The target is a thioesterase domain-containing protein, with the sequence: MDASEHFEYLIRMHDSVKINEFYQPTLAVGEGTAEIEINLSEAFHHAAGGVHGSVYFKMLDDAAWYAANSLEQEYFLVTVSFTTYITRPVSSGKMRAVGRVVNKNTSQFISEAVVYDADGREIGRGNGVFVRSKALLANAQGYTLKTAQTNPK

The starting design is a 69-residue minibinder: SLEALIREAERLIRELEASGLSMMGRAVIRGYELSMRFAKSDEERERAASFFIEWATSLLEELRAEAQQ

Computed backbone of the complex, before any changes:
């Protein structure tokens, strides 16, 4: 499988994920890089009216994860750890997260991500460690062109 | 050359935009822009541009074939 086919499959998989019905994100993928964008709404707010910290994590972790999995065509990666720094509050507009792989070896991928508001100002950043799971991308929901379904095995 | 690859990439971006830019077309263009932004050498830039050219060419061929059916 060539890399462009892999990136197309990642984009289709991302579009199919059920949790993303709530977030409505877009994804772009490059070699060791990814960008994710969402529009913000009151549905994302904590009790004091700012965007909840979990949304920062979701954006940063996903951007870092897709950056890492762009370099891995066989296995679905899993997040081992992810550090999130919320550096500026936001309530409305957009979040745009940019992830990139900064190091990898045979055992793991290390990625960083930064998330920006609609004006391009940094509002958060993070880094994480990702490792290959035993799950194959070929079997992940929405990765292939075939209709995603549970195998009877 | 790198300059020739970049000119070809820019031409293909214009073709993707002219074809009625889909979700995948937007993602392909944006992925190229990201790769070029983070490249640290001319070798990496050449690889990113060559990769984009192959991907965009294939996508345009698929779109044209579908439009003719």
């Amino acid at each position: 499988m060539d890399a462009s086919e892999h990136f197309e499959y990642l984009i289709r998989m991302h579009d199919s994920v059920k949790i993303n019905e709530f977030y409505q994100p877009t994804l772009a993928v490059g070699e060791g890089t990814a960008e994710i964008e969402i529009n913000l709404s009151e549905a994302f707010h904590h009790a004091a009216g700012g965007v909840h910290g979990s949304v920062y994590f979701k954006m940063l972790d996903d951007a870092a994860w897709y950056a890492a999995n762009s370099l891995e065509q066989e296995y679905f990666l899993v997040t081992v750890s992810f550090t999130t720094y919320i550096t500026r509050p936001v309530s409305s507009g957009k979040m745009r997260a940019v992830g990139r792989v900064v190091n990898k070896n045979t055992s793991q991928f290390i990625s960083e991500a930064v998330v920006y508001d609609a004006d391009g100002r940094e509002i958060g950043r993070g880094n994480g460690v990702f490792v290959r799971s035993k799950a194959l991308l070929a079997n992940a929901q929405g990765y292939t062109l075939k209709t995603a379904q549970t195998n009877p095995k | 050359s790198l300059e020739a690859l970049i000119r070809e990439a820019e031409r293909l971006i214009r073709e993707l935009e002219a074809s009625g830019l889909s979700m995948m077309g937007r993602a392909v263009i944006r992925g190229y822009e990201l790769s070029m932004r983070f490249a640290k050498s001319d070798e990496e830039r050449e690889r990113a541009a060559s990769f984009f050219i192959e991907w965009a060419t294939s996508l345009l061929e698929e779109l044209r074939a579908e439009a003719q059916q």

The site spans a target helix, including Ala3 to Asp15, and neighbouring strands bearing Ala28, Thr33, Glu35, Val98 and Arg100. The binder meets it with its second and third helices. All structures and binding effects are computed, so experiments might show otherwise. Each variant is made from, and compared with, the best design so far, called the template.

L34F, in the second helix, makes predicted binding far weaker. Leu34 rests against the target's Ala34 and Glu35, whereas the phenylalanine variant cannot be placed reliably. A rigid ring may be too bulky to lie against this strand.

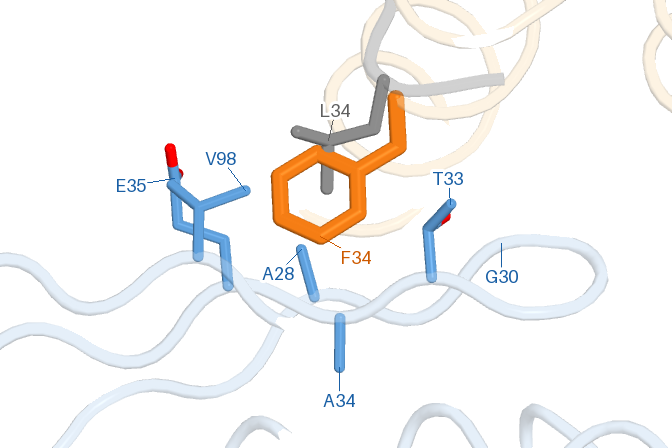
L34F overlaid on the template's pose, with the old side chain in gray, the new in orange, and target residues, including Ala34 and Glu35, in blue. Each close-up shows one of several predicted models, with close polar atoms joined by dashes; some don't hold up in repeat predictions, and the text doesn't count them.

With R47L, in the third helix, the design ranks far lower. Arg47 forms a salt bridge with the target's Glu31, which leucine cannot supply, and that loss may be why no convincing complex emerges.

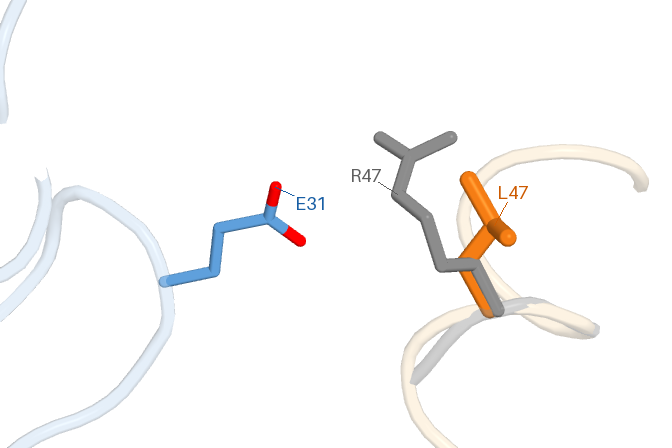
R47L beside target Glu31, overlaid on the template's pose.

W55H, also in the third helix, gives much lower predicted affinity. Tryptophan lies across Ser4, Phe7, Glu8 and Ile11 of the target helix and hydrogen-bonds to Glu8. Histidine probably covers too little of this surface, and the binder's position becomes uncertain.

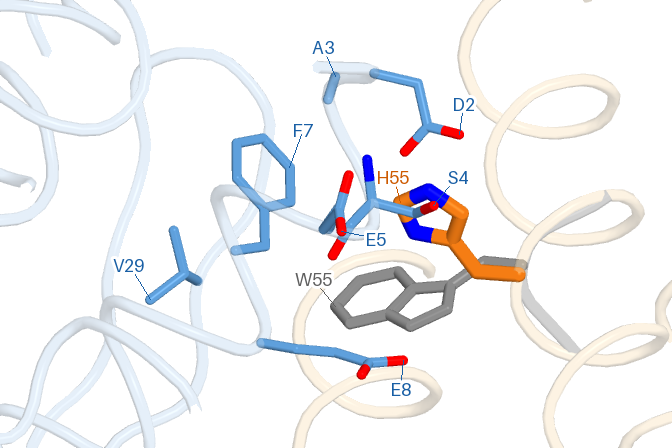
W55H on the template's pose, near target Ser4, Phe7 and Glu8.

The second-helix variant M24Q comes out far behind in the prediction. Methionine fits against the target's Glu8, Ile11 and Arg12. Glutamine, similar in length, yields no dependable arrangement, suggesting that a polar amide is a poor partner for Ile11 and the hydrocarbon stems of its charged neighbours.

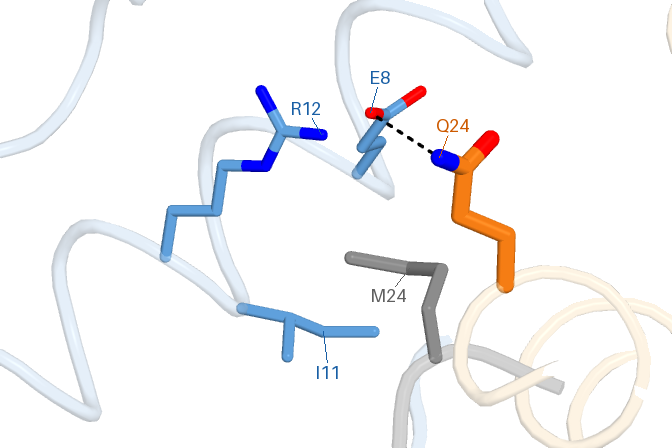
M24Q with target Glu8, Ile11 and Arg12.

G31I/W55L alters both helices and is much less likely to bind, by the model. The binder's Gly31 only grazes target Ala28, Val29 and Gly30, so isoleucine might crowd that strand, while leucine lacks the broad ring and hydrogen-bond donor of Trp55. No clear complex is obtained, and the two effects cannot be separated.

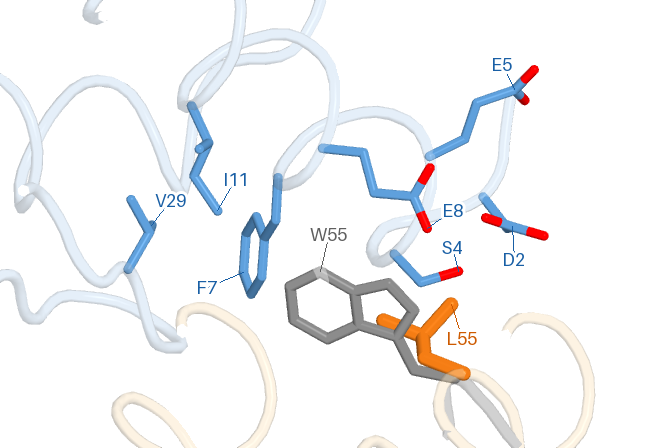
W55L on the template's pose, near target Phe7, Glu8 and Ile11.

Predicted binding is far weaker with F38E, in the second helix. Phe38 covers the target's Thr33, Val98 and Arg100. Glutamate could in principle pair with Arg100, yet the model finds no settled placement, which suggests that nonpolar coverage matters more here than complementary charge.

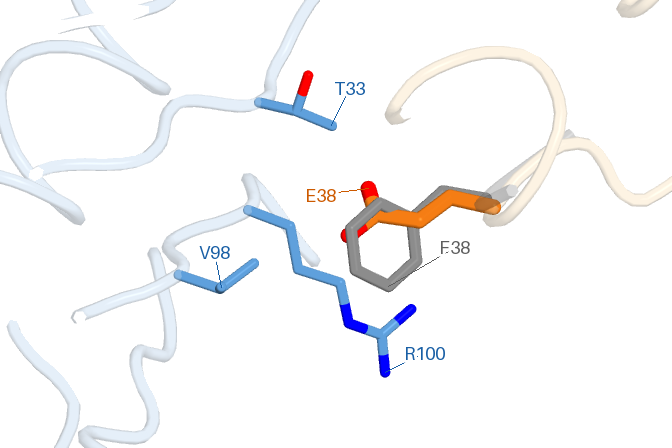
F38E on the template's pose, with target Thr33, Val98 and Arg100.

W55D ranks far lower than the template. Aspartate removes the ring that lies along the target helix and would put a negative charge near target Glu8. Either could explain why the binder has no well-defined position.

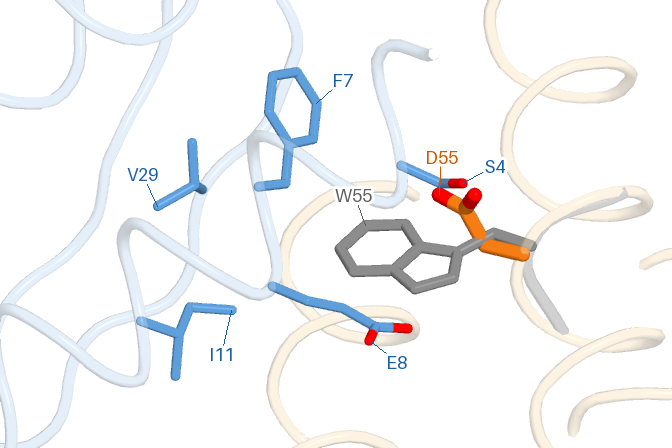
W55D on the template's pose, with target Ser4, Phe7, Glu8 and Ile11.

For E62R, in the third helix, predicted affinity is higher. Glu62 sits close to the like-charged Glu8 of the target, and arginine turns this into a salt bridge. The gain apparently outweighs its proximity to the target's positive Arg12 and the loss of packing between binder Arg30 and target Glu35. This variant becomes the template.

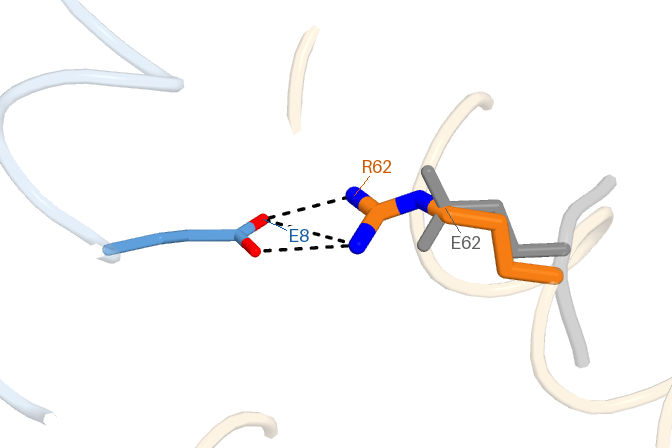
E62R beside target Glu8.

M23R, in the second helix, leaves predicted binding essentially unchanged. Methionine leans on the target's Asp15, whereas arginine forms a salt bridge with it and reaches target Thr26. Binder Arg30 regains its packing against target Glu35, but binder Ala27 loses touch with target Ile11. These changes may cancel out, and the replacement is not kept.

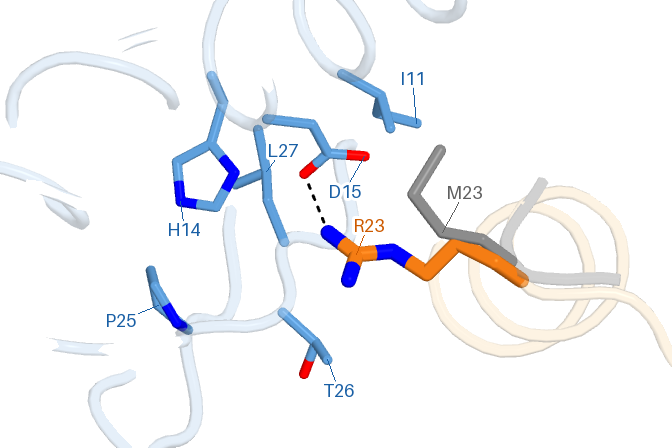
M23R with target Ile11, Asp15 and Thr26.

With A27L, one turn along the same helix, the design is far less likely to bind, by the model. Alanine sits against the target's Ile11. Leucine gives no trustworthy complex, plausibly because the space is too tight for it.

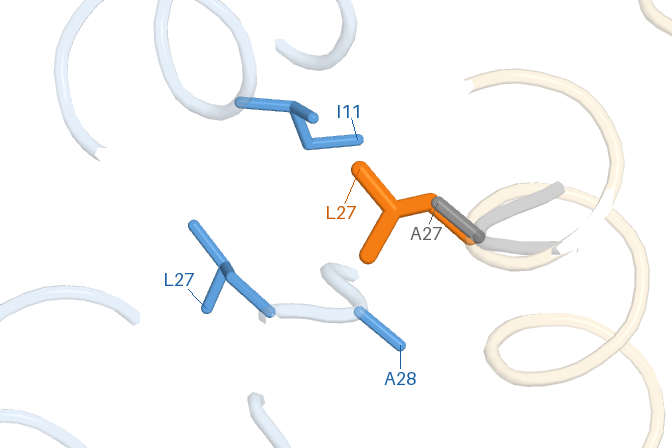
A27L on the template's pose, near target Ile11, Leu27 and Ala28.

M23R/E54R comes out ahead in the prediction. Arg23 again pairs with the target's Asp15, and now hydrogen-bonds to the backbone of target Pro25. In the third helix, Glu54 has no consistent partner, but Arg54 forms a salt bridge with target Asp2. Packing by binder Arg30 and Ala27 shifts as it does with M23R alone. Since that single replacement is neutral, the gain probably comes from Arg54, by itself or together with Arg23. Both enter the template.

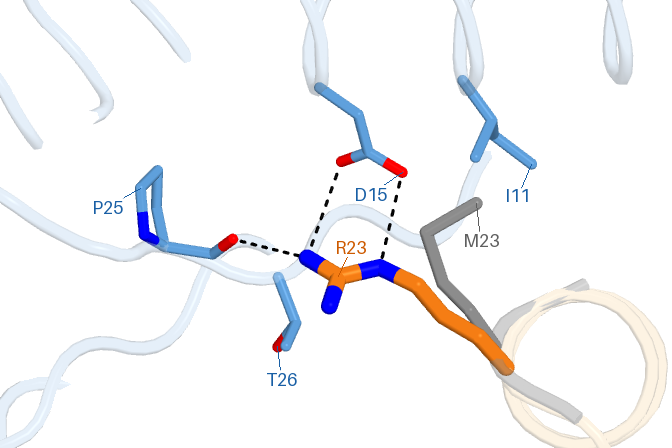
M23R with target Asp15, Pro25 and Thr26.

R23N/F38H has lower predicted affinity. The shorter, neutral Asn23 loses the links to target Asp15 and Pro25, and His38 only brushes target Thr33 and Val98, where phenylalanine lies snugly. Either loss could be responsible.

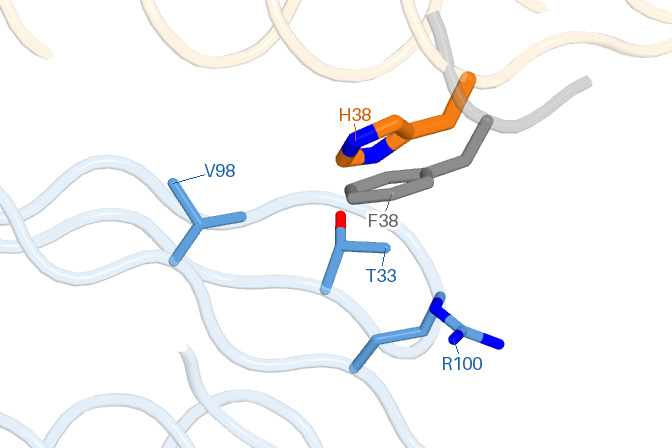
F38H with target Thr33, Val98 and Arg100.

M24E makes predicted binding much weaker. In this template Met24 lies against the target's Glu8 and Ile11, so glutamate would face both a like charge and a hydrophobic side chain. As with glutamine, the binder cannot be positioned reliably, consistent with a need for nonpolar contact here.

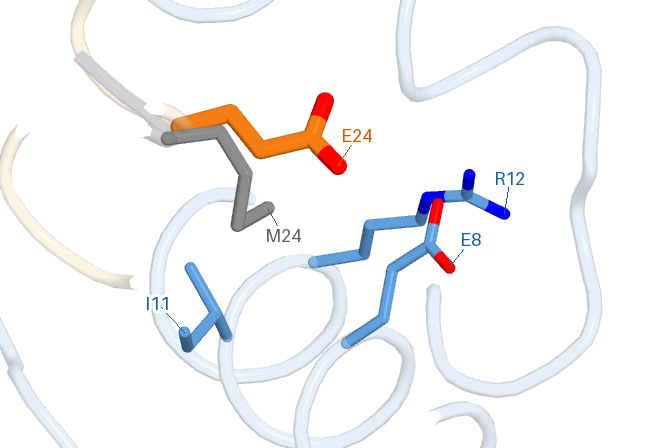
M24E with target Glu8, Ile11 and Arg12.

R23K ranks about level with the template. Lysine keeps the salt bridge to the target's Asp15 but not the hydrogen bond to its Pro25 backbone, so that bond seems to contribute little. The template retains arginine.

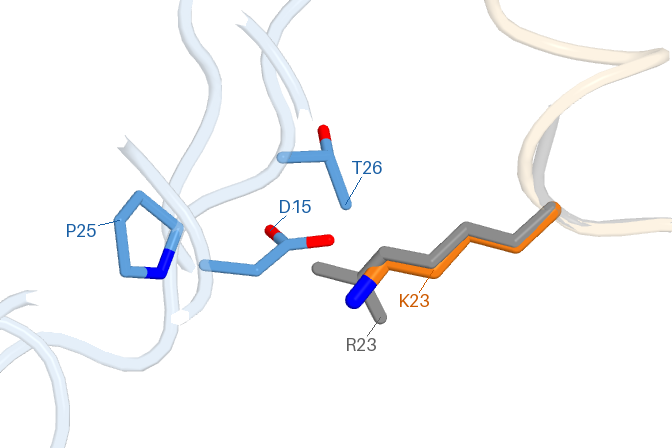
R23K with target Asp15, Pro25 and Thr26.

The pair F38I/R62M falls far behind in the prediction. Ile38 still meets the target's Thr33 and Arg100 but no longer Val98, and Met62 gives up the salt bridge to target Glu8. Elsewhere, binder Arg37 pairs with target Glu35, while binder Arg30 stops packing against Glu35 and is no longer near target Arg96. Both direct losses plausibly matter, though their shares are unknown.

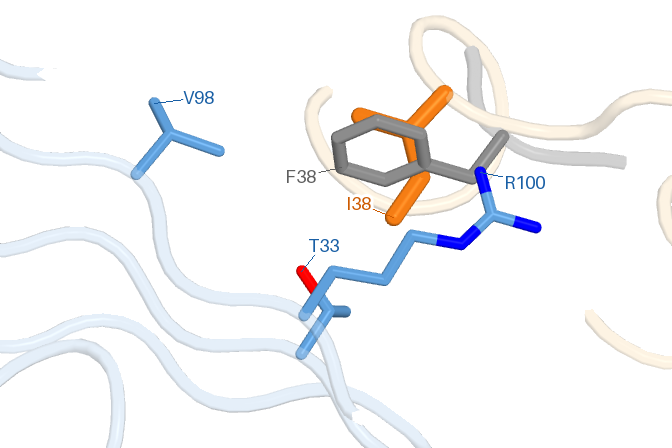
F38I with target Thr33, Val98 and Arg100.

Predicted binding is stronger with G31A, in the second helix. Glycine skims the target's Ala28 and Val29, and alanine extends this light contact to target Gly30. Nearby, binder Ala27 now rests on target Ala28 and binder Leu34 on target Val98, although the binder's Arg23 loses its backbone hydrogen bond and its Arg30 no longer packs against target Ala28 and Glu35. The contacts alone do not explain the gain, but the methyl group may steady the helix or improve its seating. Ala31 joins the template.

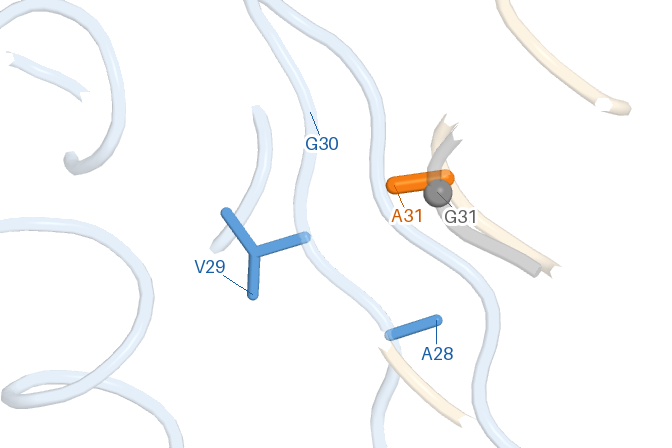
G31A with target Ala28, Val29 and Gly30.

S1G, at the binder's amino terminus, makes no appreciable difference to predicted affinity. Neither serine nor glycine has lasting contact with the target, and serine stays.

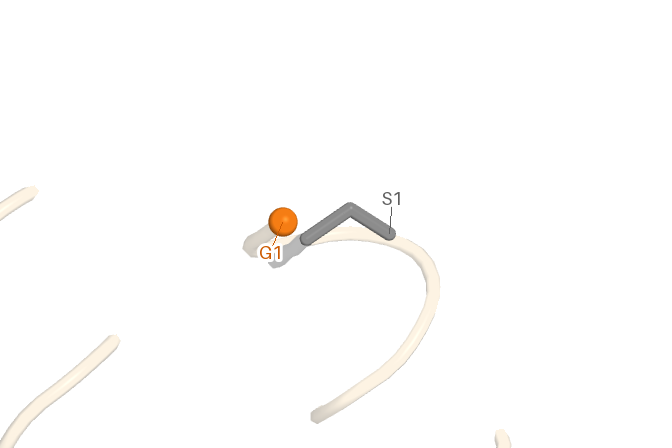
S1G, with no target residue near enough to be drawn.

By the model, A31K is far less likely to bind. Alanine lies just against the target's Ala28, Val29 and Gly30, where a long, charged side chain probably has no room, and the lysine variant yields no credible complex.

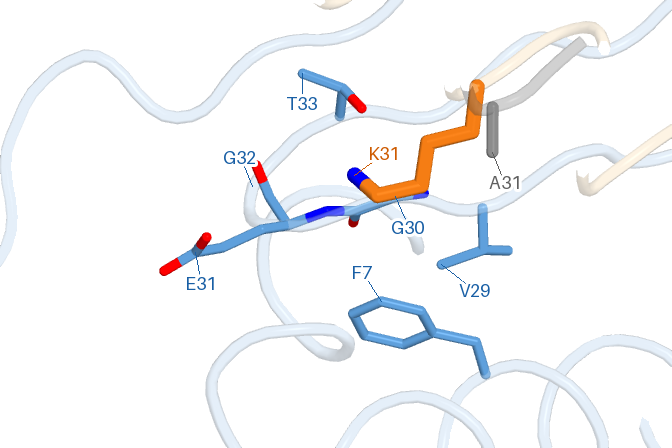
A31K on the template's pose, near target Phe7, Val29, Gly30 and Glu31.

The best design overall carries M23R/G31A/E54R/E62R, ranks far higher than the start and has a confidently predicted interface. Its sequence is: SLEALIREAERLIRELEASGLSRMGRAVIRAYELSMRFAKSDEERERAASFFIRWATSLLERLRAEAQQ

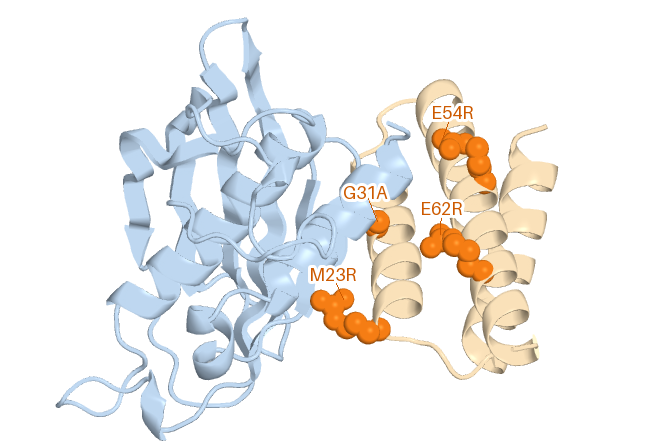
The final complex, with the target in pale blue, the binder in pale orange and side chains that differ from the start as orange spheres.

For this target, the predictions favor a close-fitting nonpolar core bordered by complementary charges. The binder's Met24 and Trp55, alongside the untested Phe51, cover the target helix around Phe7 and Ile11, while its Leu34 and Phe38 cover the strands around Val98. Large aromatic rings suit binder positions 38 and 55, flexible nonpolar chains suit 24 and 34, and alanine suits 27 and 31. At the edges, arginines at binder positions 54 and 62 meet target Asp2 and Glu8, and either arginine or lysine at 23 meets target Asp15, though arginine there brings no predicted gain alone. Binder Arg47 is also best kept, even though its initial salt bridge is not evident in the final interface. The predictions argue against extra bulk at 27 and 34, large side chains at 31, polar ones at 24, smaller or acidic ones at 38 and 55, and negative charge facing the target's Glu8.